# Reviewing a minibinder against ribosome-binding factor A

The target is ribosome-binding factor A from Myxococcia, possibly one domain of the full protein.

Target sequence: MPAQRPERVSRQILQEVSTMVECDLADPRLEPVTFTGARMSPDLRVAWIYYSRMPAAGSDGQNSDAEIEECERALARAAGLLKREVGKRLRLRYVPDLRFRYDDSLERADRIAKLLEDDE
Starting binder sequence: NPRARREARKYFLRLLDLLAYLAAYEMLGRREKAEKIERDIEELVERVPEFRGEVEFQIRRFRASQ

Computed backbone of the complex, before any changes:
């Protein structure tokens, strides 16, 4: 079966946002950000973009709440620019709003456990 | 160095997957599979020691949620 249009668009948005944050933005607060997934809202007006934070060398190796909040604020400030650039690069007539959410590892584990149970 | 950063991100994405599968296999009582995942995590942390603190935090977090 062909992939759904919303799923393809969210993958394309994820790829472009990842490239721009990695290569184009010079905000040091976004340097440790790693994007893990994206989903479109059912009405196609919002793209939810999930991210995690890579621990820094020379730290205790654990992300603090303050460090995560700093990433969240930086992403929120960049969201308008990223939306405009995504629209240009993908040639979208109707560009969804970009919203960022920290990727909760327990929520991921719950989804995986459910999928693994279904294989039994 | 952009290439070195890209490489570290690949390892980090793999770590996130391993942590999620470890937690999932522990939830389901799949001990042998969870133990294999733990070995894979340890190998990855040996390559990238700066991940150790986050790994230990996340494992403690999901085990405490059991």
């Amino acid at each position: 079966m062909p992939a759904q249009r919303p799923e393809r668009v969210s993958r394309q948005i994820l790829q472009e946002v990842s490239t721009m944050v990695e290569c184009d933005l010079a905000d040091p607060r976004l340097e440790p950000v790693t994007f893990t997934g994206a989903r479109m809202s059912p009405d196609l007006r919002v793209a939810w973009i999930y991210y995690s934070r890579m621990p820094a060398a020379g730290s205790d190796g654990q992300n603090s709440d303050a460090e995560i909040e700093e990433c969240e604020r930086a992403l929120a400030r960049a969201a308008g620019l990223l939306k405009r650039e995504v629209g240009k690069r993908l040639r979208l007539r109707y560009v969804p709003d970009l919203r960022f959410r920290y990727d909760d590892s327990l929520e991921r584990a719950d989804r995986i456990a459910k999928l693994l149970e279904d294989d039994e | 160095n952009p290439r070195a950063r890209r490489e570290a991100r690949k390892y980090f994405l793999r770590l996130l997957d391993l942590l999620a599968y470890l937690a999932a296999y522990e939830m389901l009582g799949r001990r042998e599979k969870a133990e294999k995942i733990e070995r894979d995590i340890e190998e990855l942390v040996e390559r990238v020691p700066e991940f150790r603190g986050e790994v230990e935090f996340q494992i403690r977090r999901f085990r405490a949620s059991q």

The structures and binding outcomes described here were all computed; none was measured.

## 1. E50D

The mutation E50D was made in the third helix of the starting design, which served as the first reference. Effect on affinity, as predicted: none expected. Glu50 had sat loosely near the target's Pro55, Ala56, Ala57 and Gly61. Asp50 rested against Ala57 instead. Both side chains are acidic, so the small change in length probably altered little that mattered. The mutation was not carried forward, and the starting design stayed the reference.

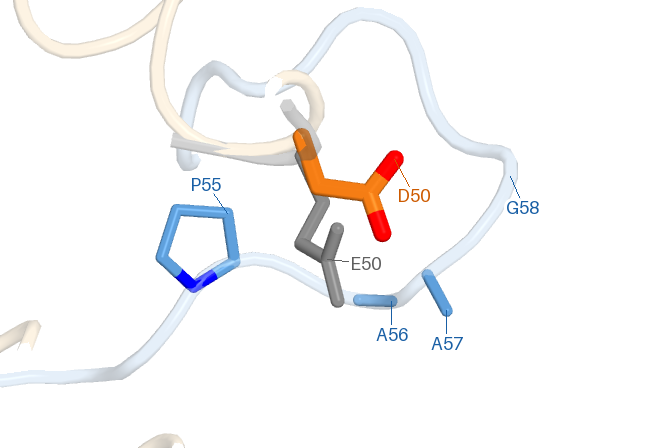
Close-up of E50D, with the old side chain in gray, the new one in orange and the target's Pro55, Ala56, Ala57 and Gly58 in blue. Here and below, any dashes link polar atoms that lie close in one sampled model; a bond that most other predictions lack is treated as absent in the text.

## 2. R9M

This candidate carried R9M, in the binder's first helix. For it, predicted affinity for the target fell far below that of the reference. Arg9 had formed a salt bridge with the target's Glu22, hydrogen-bonded to the backbone of Glu31 and lain against Met54. With Met9 the model gave no dependable placement of the binder, so no new contacts can be read. Met is uncharged and cannot replace the salt bridge, which probably contributed to the loss. The reference was unchanged.

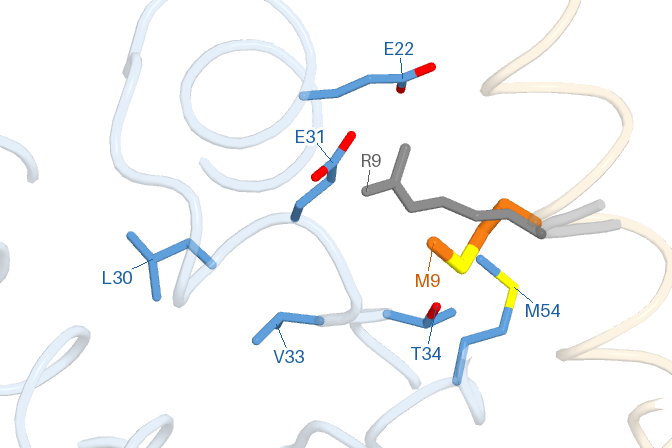
Close-up of R9M, with the variant laid onto the earlier design's pose, near the target's Glu22, Glu31 and Met54.

## 3. R9L

The same position was changed again, this time by R9L. Binding was evaluated computationally for this mutation, which was predicted to hurt it badly. The contacts at stake were those of Arg9 in the reference: the charge pairing with the target's Glu22, the hydrogen bond to the backbone of Glu31 and the contact with Met54. Leu9, like Met9, left the model without a trustworthy pose. Leu also lacks a positive charge to offer Glu22, a likely part of the problem. Arg9 was kept.

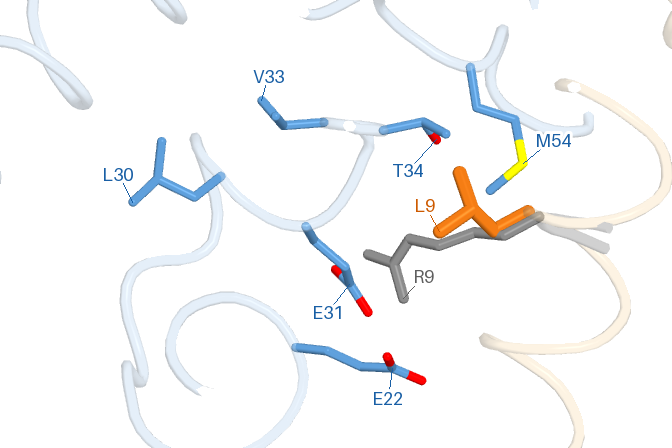
Close-up of R9L, with the variant laid onto the earlier design's pose, near the target's Glu22, Glu31 and Met54.

## 4. A8L

A8L changed the residue just before Arg9 in the first helix. Relative to the reference, it was predicted to make the interaction with the target stronger, by a plain margin. Ala8 had touched the target's Met54, and Leu8 touched the same residue. The partner did not change, but Leu has more nonpolar surface to set against the nonpolar Met54, which probably explains the gain. This candidate became the new reference, with Leu8 carried forward.

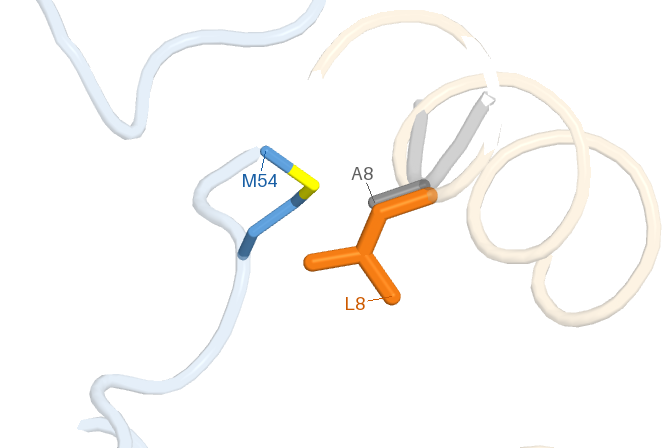
Close-up of A8L beside the target's Met54.

## 5. L16F, G53K, E54H

Three mutations were made together: L16F in the first helix, and G53K and E54H in the third. The complex bearing them was predicted to be plainly tighter than the reference complex.

Leu16 had only grazed the target's Thr36, Ser52 and Arg108. Phe16 lay firmly against those three and also reached Asp103, Asp104 and Ser105. Gly53 had been loosely near Asp60 and Gly61, while Lys53 rested on Asp60. Glu54 had shared a backbone-to-backbone hydrogen bond with Gly61, and its side chain had hydrogen-bonded to the backbone of Asn63. His54 lay against Pro55 and Gly61, with its side chain hydrogen-bonded to the backbone of Gly61. Elsewhere, the binder's Ala24 gained contact with Ala109.

The larger aromatic surface at position 16 may have helped, but the three effects cannot be separated here. All three mutations were carried into the new reference.

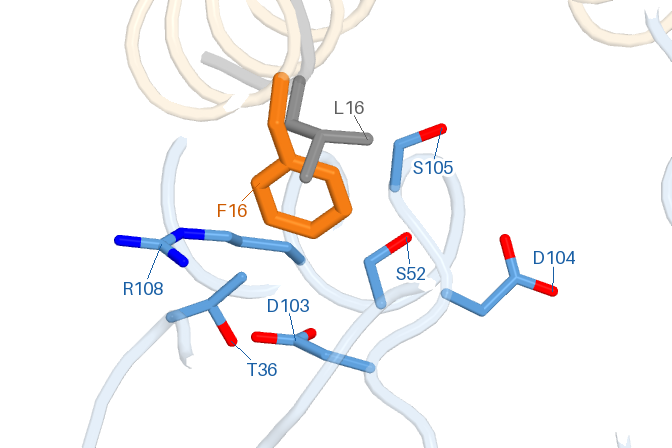
Close-up of L16F among the target's Thr36, Ser52, Asp103, Asp104, Ser105 and Arg108.

## 6. E7R

E7R reversed the charge of a residue in the first helix. This candidate was predicted to engage the target about as strongly as the reference did. Glu7 had made no steady contact with the target, and neither did Arg7. With no partner on either side of the change, the swap from negative to positive probably had little to act on. The mutation was not adopted, and Glu7 stayed in the reference.

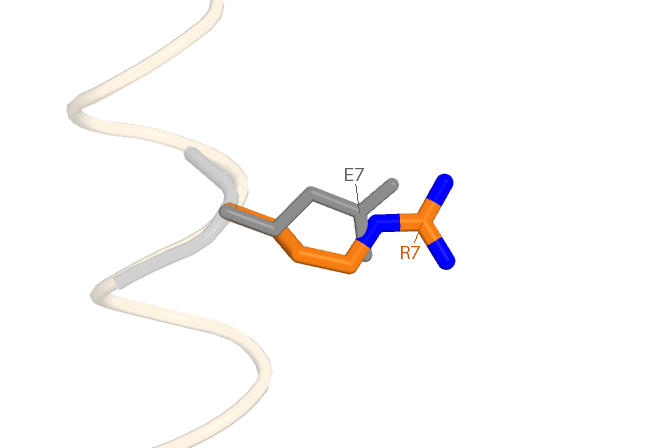
Close-up of E7R, with no target residue close enough to be drawn.

## 7. D17W

D17W replaced a small acidic residue in the first helix with the largest aromatic one. Predicted effect on affinity: beneficial, by a plain margin. Asp17 had formed a salt bridge with the target's Arg108. Trp17 gave that up and lay against Thr36 and Ser105.

Neighboring binder residues shifted as well. Phe16 gained Leu106, Tyr21 gained Leu116 and Met27 gained Asp110, while Phe16 and Ala20 lost Arg108 and Arg9 lost Met54. The broad aromatic surface of Trp probably more than repaid the lost charge pairing. This candidate became the new reference, carrying Trp17 together with Leu8, Phe16, Lys53 and His54.

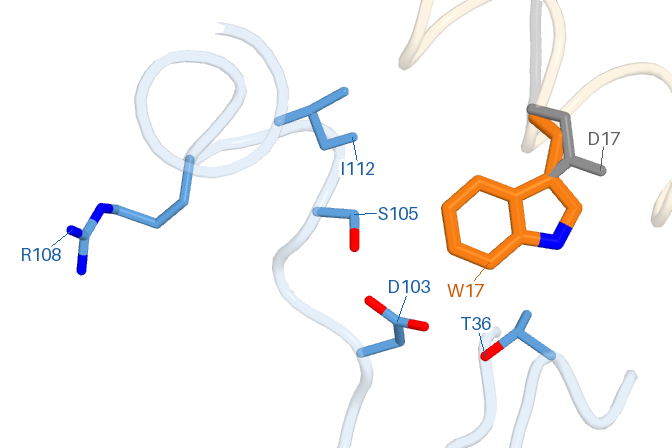
Close-up of D17W near the target's Thr36, Asp103, Ser105, Arg108 and Ile112.

## 8. L8F

L8F returned to position 8, where the reference carried Leu. Affinity for the target was predicted to fall, plainly though not drastically. Leu8 had rested on the target's Met54, whereas Phe8 made no steady contact with the target at all. Phe is also nonpolar, so hydrophobic character alone was evidently not enough. Its bulkier, flat ring was probably a poorer match for this spot. Leu8 stayed in the reference.

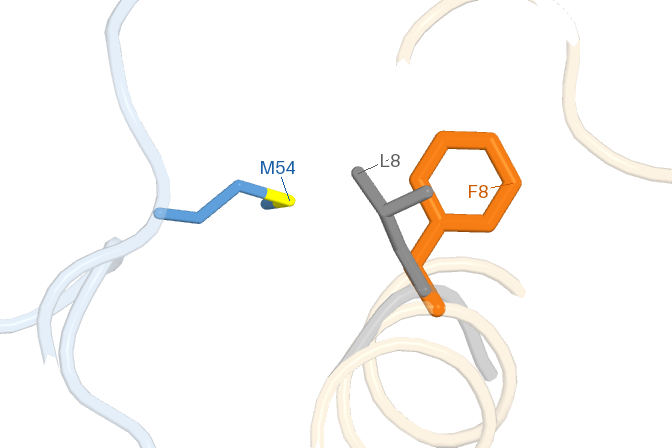
Close-up of L8F beside the target's Met54.

## 9. F16Y

F16Y added a single hydroxyl group to the aromatic ring at position 16. Binding was evaluated in the model, and the mutation was predicted to hurt it badly. Phe16 had lain against the target's Thr36, Ser52, Asp103, Ser105 and Leu106. Tyr16 kept Thr36, Asp103 and Ser105, added Arg108, and formed hydrogen bonds with Asp103 and Arg108, but lost Ser52 and Leu106.

Around it, Trp17 left Thr36 and Ser105 for Arg108 and Ile112, Phe12 lost Thr34, and Ala20 gained Ser105. The polar hydroxyl probably suited this site poorly, and the new hydrogen bonds did not make up for what was lost. Phe16 was retained.

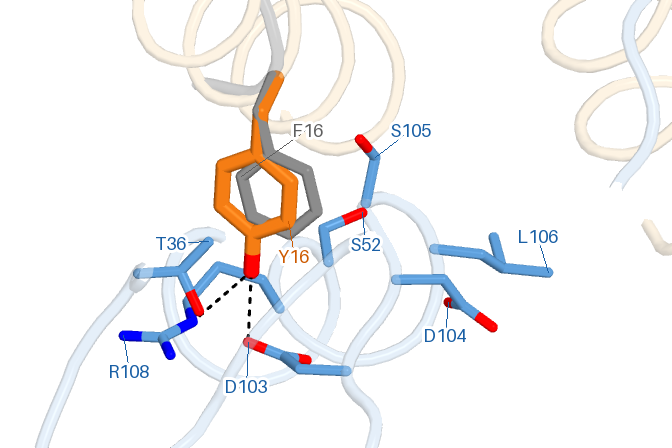
Close-up of F16Y among the target's Thr36, Ser52, Asp103, Ser105, Leu106 and Arg108.

## 10. L13F

L13F enlarged a nonpolar residue in the first helix. Relative to the reference, it was predicted to make the interaction with the target weaker, by a plain margin. Leu13 had touched the target's Thr34 and Thr36, and Phe13 kept only Thr34. Trp17 also lost Ser105, and Arg61 lost its hydrogen bond to the backbone of Leu106. The larger ring probably fitted less well than Leu beside these strand residues. The reference kept Leu13.

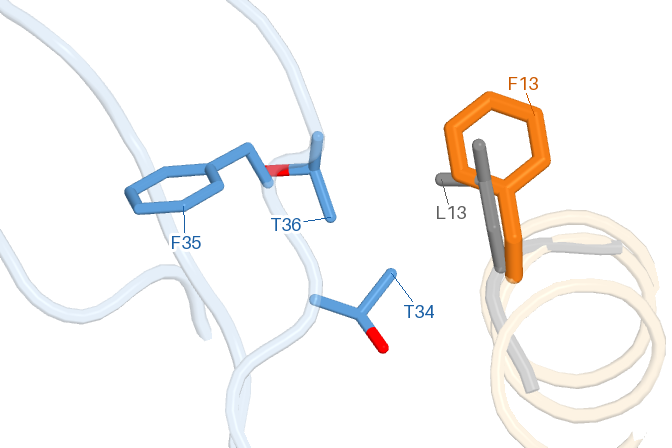
Close-up of L13F beside the target's Thr34, Phe35 and Thr36.

## 11. L28Y

L28Y was made near the end of the first helix. The complex bearing it was predicted to be plainly looser than the reference complex. Leu28 had lain against the target's Ala113, Leu116 and Glu117, and Tyr28 kept the first two but not Glu117.

The neighbors rearranged too. Trp17 exchanged Ser105 for Leu115, Tyr21 exchanged Ile112 and Leu116 for Leu115, and Ala23 gained Ile112. Tyr is larger and more polar than Leu, probably a drawback beside Ala113 and Leu116. Leu28 stayed.

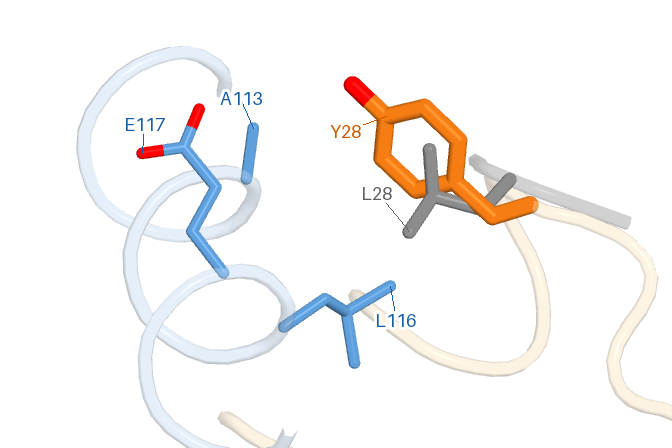
Close-up of L28Y beside the target's Ala113, Leu116 and Glu117.

## 12. L13H, A20V, A23P

Three first-helix mutations were combined: L13H, A20V and A23P. This candidate was predicted to engage the target less strongly than the reference did, by a plain margin. His13 kept the target's Thr34 and hydrogen-bonded to the backbone of Phe35, but lost Thr36. Val20 turned Ala20's loose proximity into firmer contact with Ser105, Leu106 and Ile112. Pro23 lay against Ala109, which Ala23 had only grazed.

Elsewhere, Trp17 lost Ser105 and Gln58 lost Leu106. Proline generally disfavors the middle of a helix, so Pro23 may have cost something, but no single mutation can be blamed. None was kept.

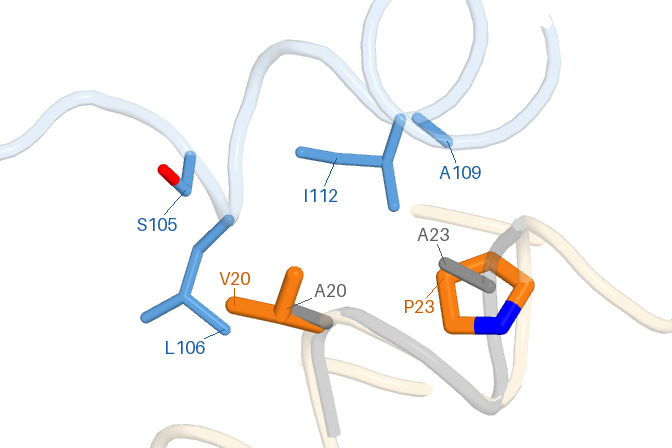
Close-up of A20V and A23P near the target's Ser105, Leu106, Ala109 and Ile112.

## 13. F57N

F57N replaced an aromatic residue in the third helix with a polar one. Predicted effect on affinity: detrimental, by a plain margin. Phe57 had rested on the target's Gln62. Asn57 still did, and its side chain also hydrogen-bonded to the backbone of Asp60. Arg61, however, lost both its hydrogen bond to the backbone of Leu106 and its contact with Glu107. The smaller, polar Asn offered less nonpolar surface, which the added hydrogen bond probably did not offset. Phe57 remained in the reference.

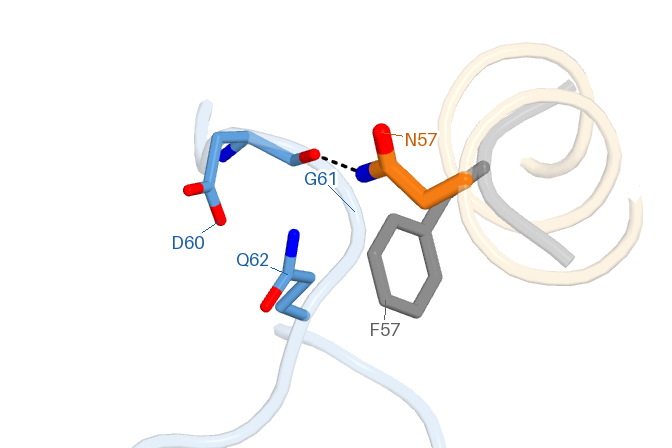
Close-up of F57N beside the target's Asp60, Gly61 and Gln62.

## 14. R6K, Y21L, A24G

R6K, Y21L and A24G were introduced together along the first helix. For this candidate, predicted affinity for the target fell far below that of the reference. Lys6 still touched the target's Glu22 but no longer formed the salt bridge that Arg6 had. Leu21 kept Leu116 and lost Ile112. Gly24 was only loosely near Ile112 and Ala113, which Ala24 had contacted firmly.

Phe16 lost Leu106, and Trp17 lost Thr36 and Ser105. Leu19 gained Leu106, and Arg61 gained a salt bridge with Glu107. The smaller side chains at 21 and 24 probably left less nonpolar contact, though the shares of the three mutations are unknown. All were dropped.

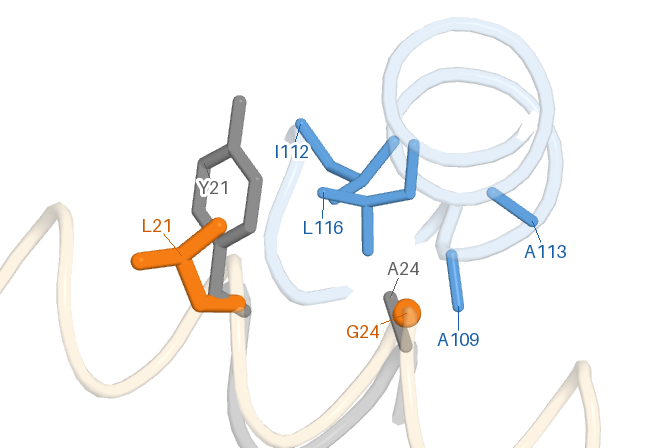
Close-up of Y21L and A24G near the target's Ala109, Ile112, Ala113 and Leu116.

## 15. F16H

F16H tested a smaller, more polar ring at position 16. The mutation was evaluated computationally and predicted to hurt binding, by a plain margin. Phe16's contacts with the target's Ser52, Ser105 and Leu106 disappeared. His16 kept Thr36 and Asp103 and formed a hydrogen bond with Asp103.

Arg5 also lost Glu31 and Phe12 lost Thr34, while Leu19 gained Leu106. As with Tyr16, added polarity probably cost more than the hydrogen bonding returned. Phe16 was kept.

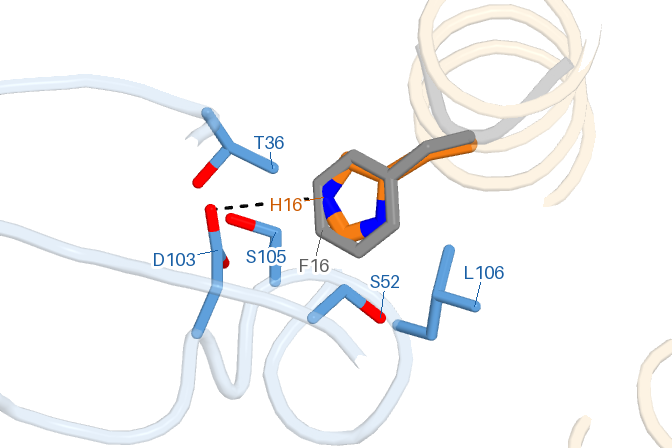
Close-up of F16H among the target's Thr36, Ser52, Asp103, Ser105 and Leu106.

## 16. R5Y, F57Y, Q58V

This candidate combined R5Y in the first helix with F57Y and Q58V in the third. Relative to the reference, the mutations were predicted to make the interaction with the target much weaker. In the reference, Arg5 had lain against the target's Glu31, Phe57 against Gln62 and Gln58 against Leu106. The model found no reliable pose for the altered binder, so what replaced those contacts is unknown. Losing the positive charge near Glu31 may have contributed, but the mutations cannot be judged separately. The reference stood.

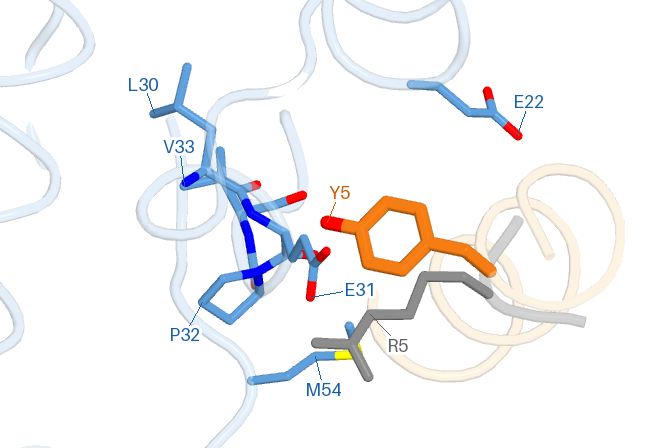
Close-up of R5Y, with the variant laid onto the earlier design's pose, near the target's Glu22, Glu31 and Met54.

## 17. F16I

F16I put a nonpolar but non-aromatic side chain at position 16. The complex bearing it was predicted to be plainly looser than the reference complex. Ile16 kept the target's Thr36 and gained Arg108, but lost Ser52, Asp103, Ser105 and Leu106.

Trp17 moved from Thr36 and Ser105 to Arg108 and Ile112, Ala20 gained Arg108, and Phe12 lost Thr34. Ile is smaller than Phe and has no ring, so it probably could not cover the same surface. Phe16 was retained.

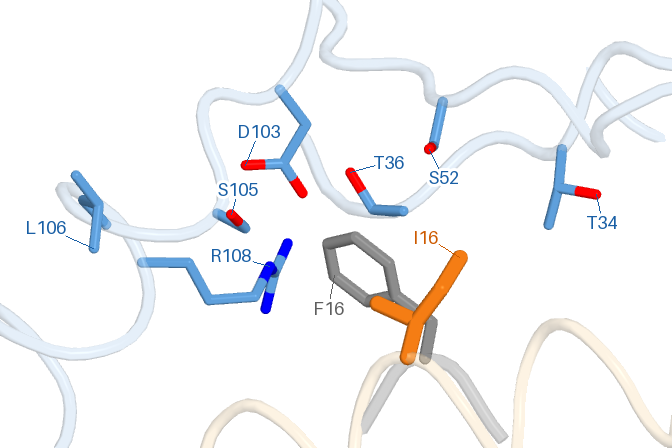
Close-up of F16I among the target's Thr36, Ser52, Asp103, Ser105, Leu106 and Arg108.

## 18. F16L, H54Y, F57N

F16L was combined with two third-helix mutations, H54Y and F57N. This candidate was predicted to engage the target far less strongly than the reference did. Leu16 kept only Ser52 of Phe16's contacts. Tyr54 still lay against the target's Pro55 and Gly61, but His54's hydrogen bond to the backbone of Gly61 was gone. Asn57 kept Gln62 and hydrogen-bonded to the backbone of Asp60 and Gly61.

Trp17 again left Thr36 and Ser105 for Arg108 and Ile112, Met27 lost Asp110, and Gln58 gained a hydrogen bond to Ser105. The smaller, ring-free Leu16 probably accounts for part of the loss, but the mix hides how much. The reference was unchanged.

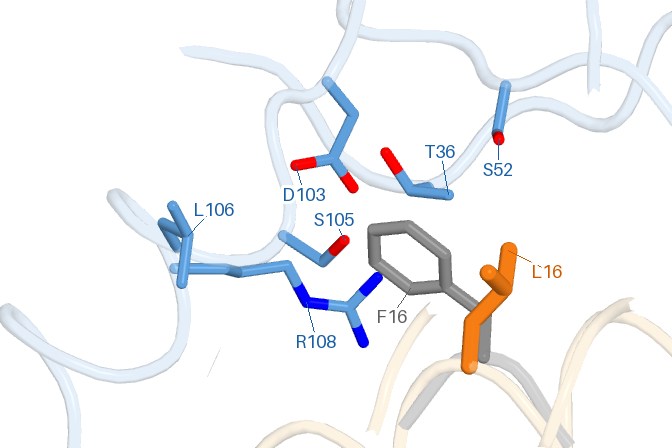
Close-up of F16L among the target's Thr36, Ser52, Asp103, Ser105, Leu106 and Arg108.

## The best candidate

The best candidate overall was the one that introduced D17W. It carried A8L, L16F, D17W, G53K and E54H, and was predicted to bind far better than the starting design.

Final binder sequence: NPRARRELRKYFLRLFWLLAYLAAYEMLGRREKAEKIERDIEELVERVPEFRKHVEFQIRRFRASQ

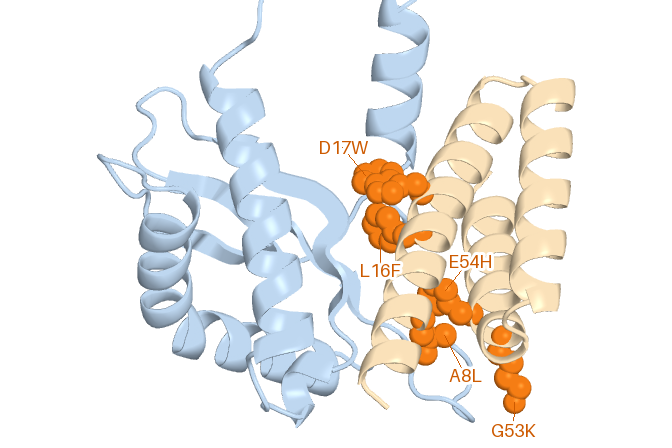
The whole final complex, with the target in pale blue, the binder in pale orange and the side chains that differ from the start as orange spheres.

## What this target wants from a binder

The predictions favor a first helix that carries most of the interface. At its center, position 16 favors Phe, set against the target's Thr36, Ser52, Asp103, Ser105 and Leu106. Tyr, His and Ile each did worse there alone, and Leu did worse in a combination. New hydrogen bonds did not rescue Tyr or His. Beside it, position 17 favors Trp over Asp, even at the cost of a salt bridge with Arg108.

Position 8 favors a nonpolar side chain of middling size against Met54: Leu was predicted better than both Ala and Phe. Position 13 favors Leu against Thr34 and Thr36, since Phe was worse alone and His was worse in company. Position 28 favors Leu over Tyr against Ala113, Leu116 and Glu117.

At the acidic edge, Arg9 is worth keeping, as neither Met nor Leu could stand in for it. Arg6, which pairs with Glu22, and Arg5, which lies against Glu31, look sensible to keep too, though each was changed only alongside other mutations. The same doubt covers Tyr21 and Ala24, which lie against Ile112 and its neighbors.

In the third helix, position 57 favors Phe over Asn against Gln62. Lys53 near Asp60 and His54 near Pro55 and Gly61 belong to the best candidate, but their separate worth is untested. Positions 7 and 50 tolerated the one change tried at each.

The predictions advise against trading nonpolar contact for a polar group at the center of the first helix, and against assuming that a bigger side chain is a better one. It also pays to watch Trp17: many of the weaker candidates lost its contact with Ser105, even when the mutation lay elsewhere.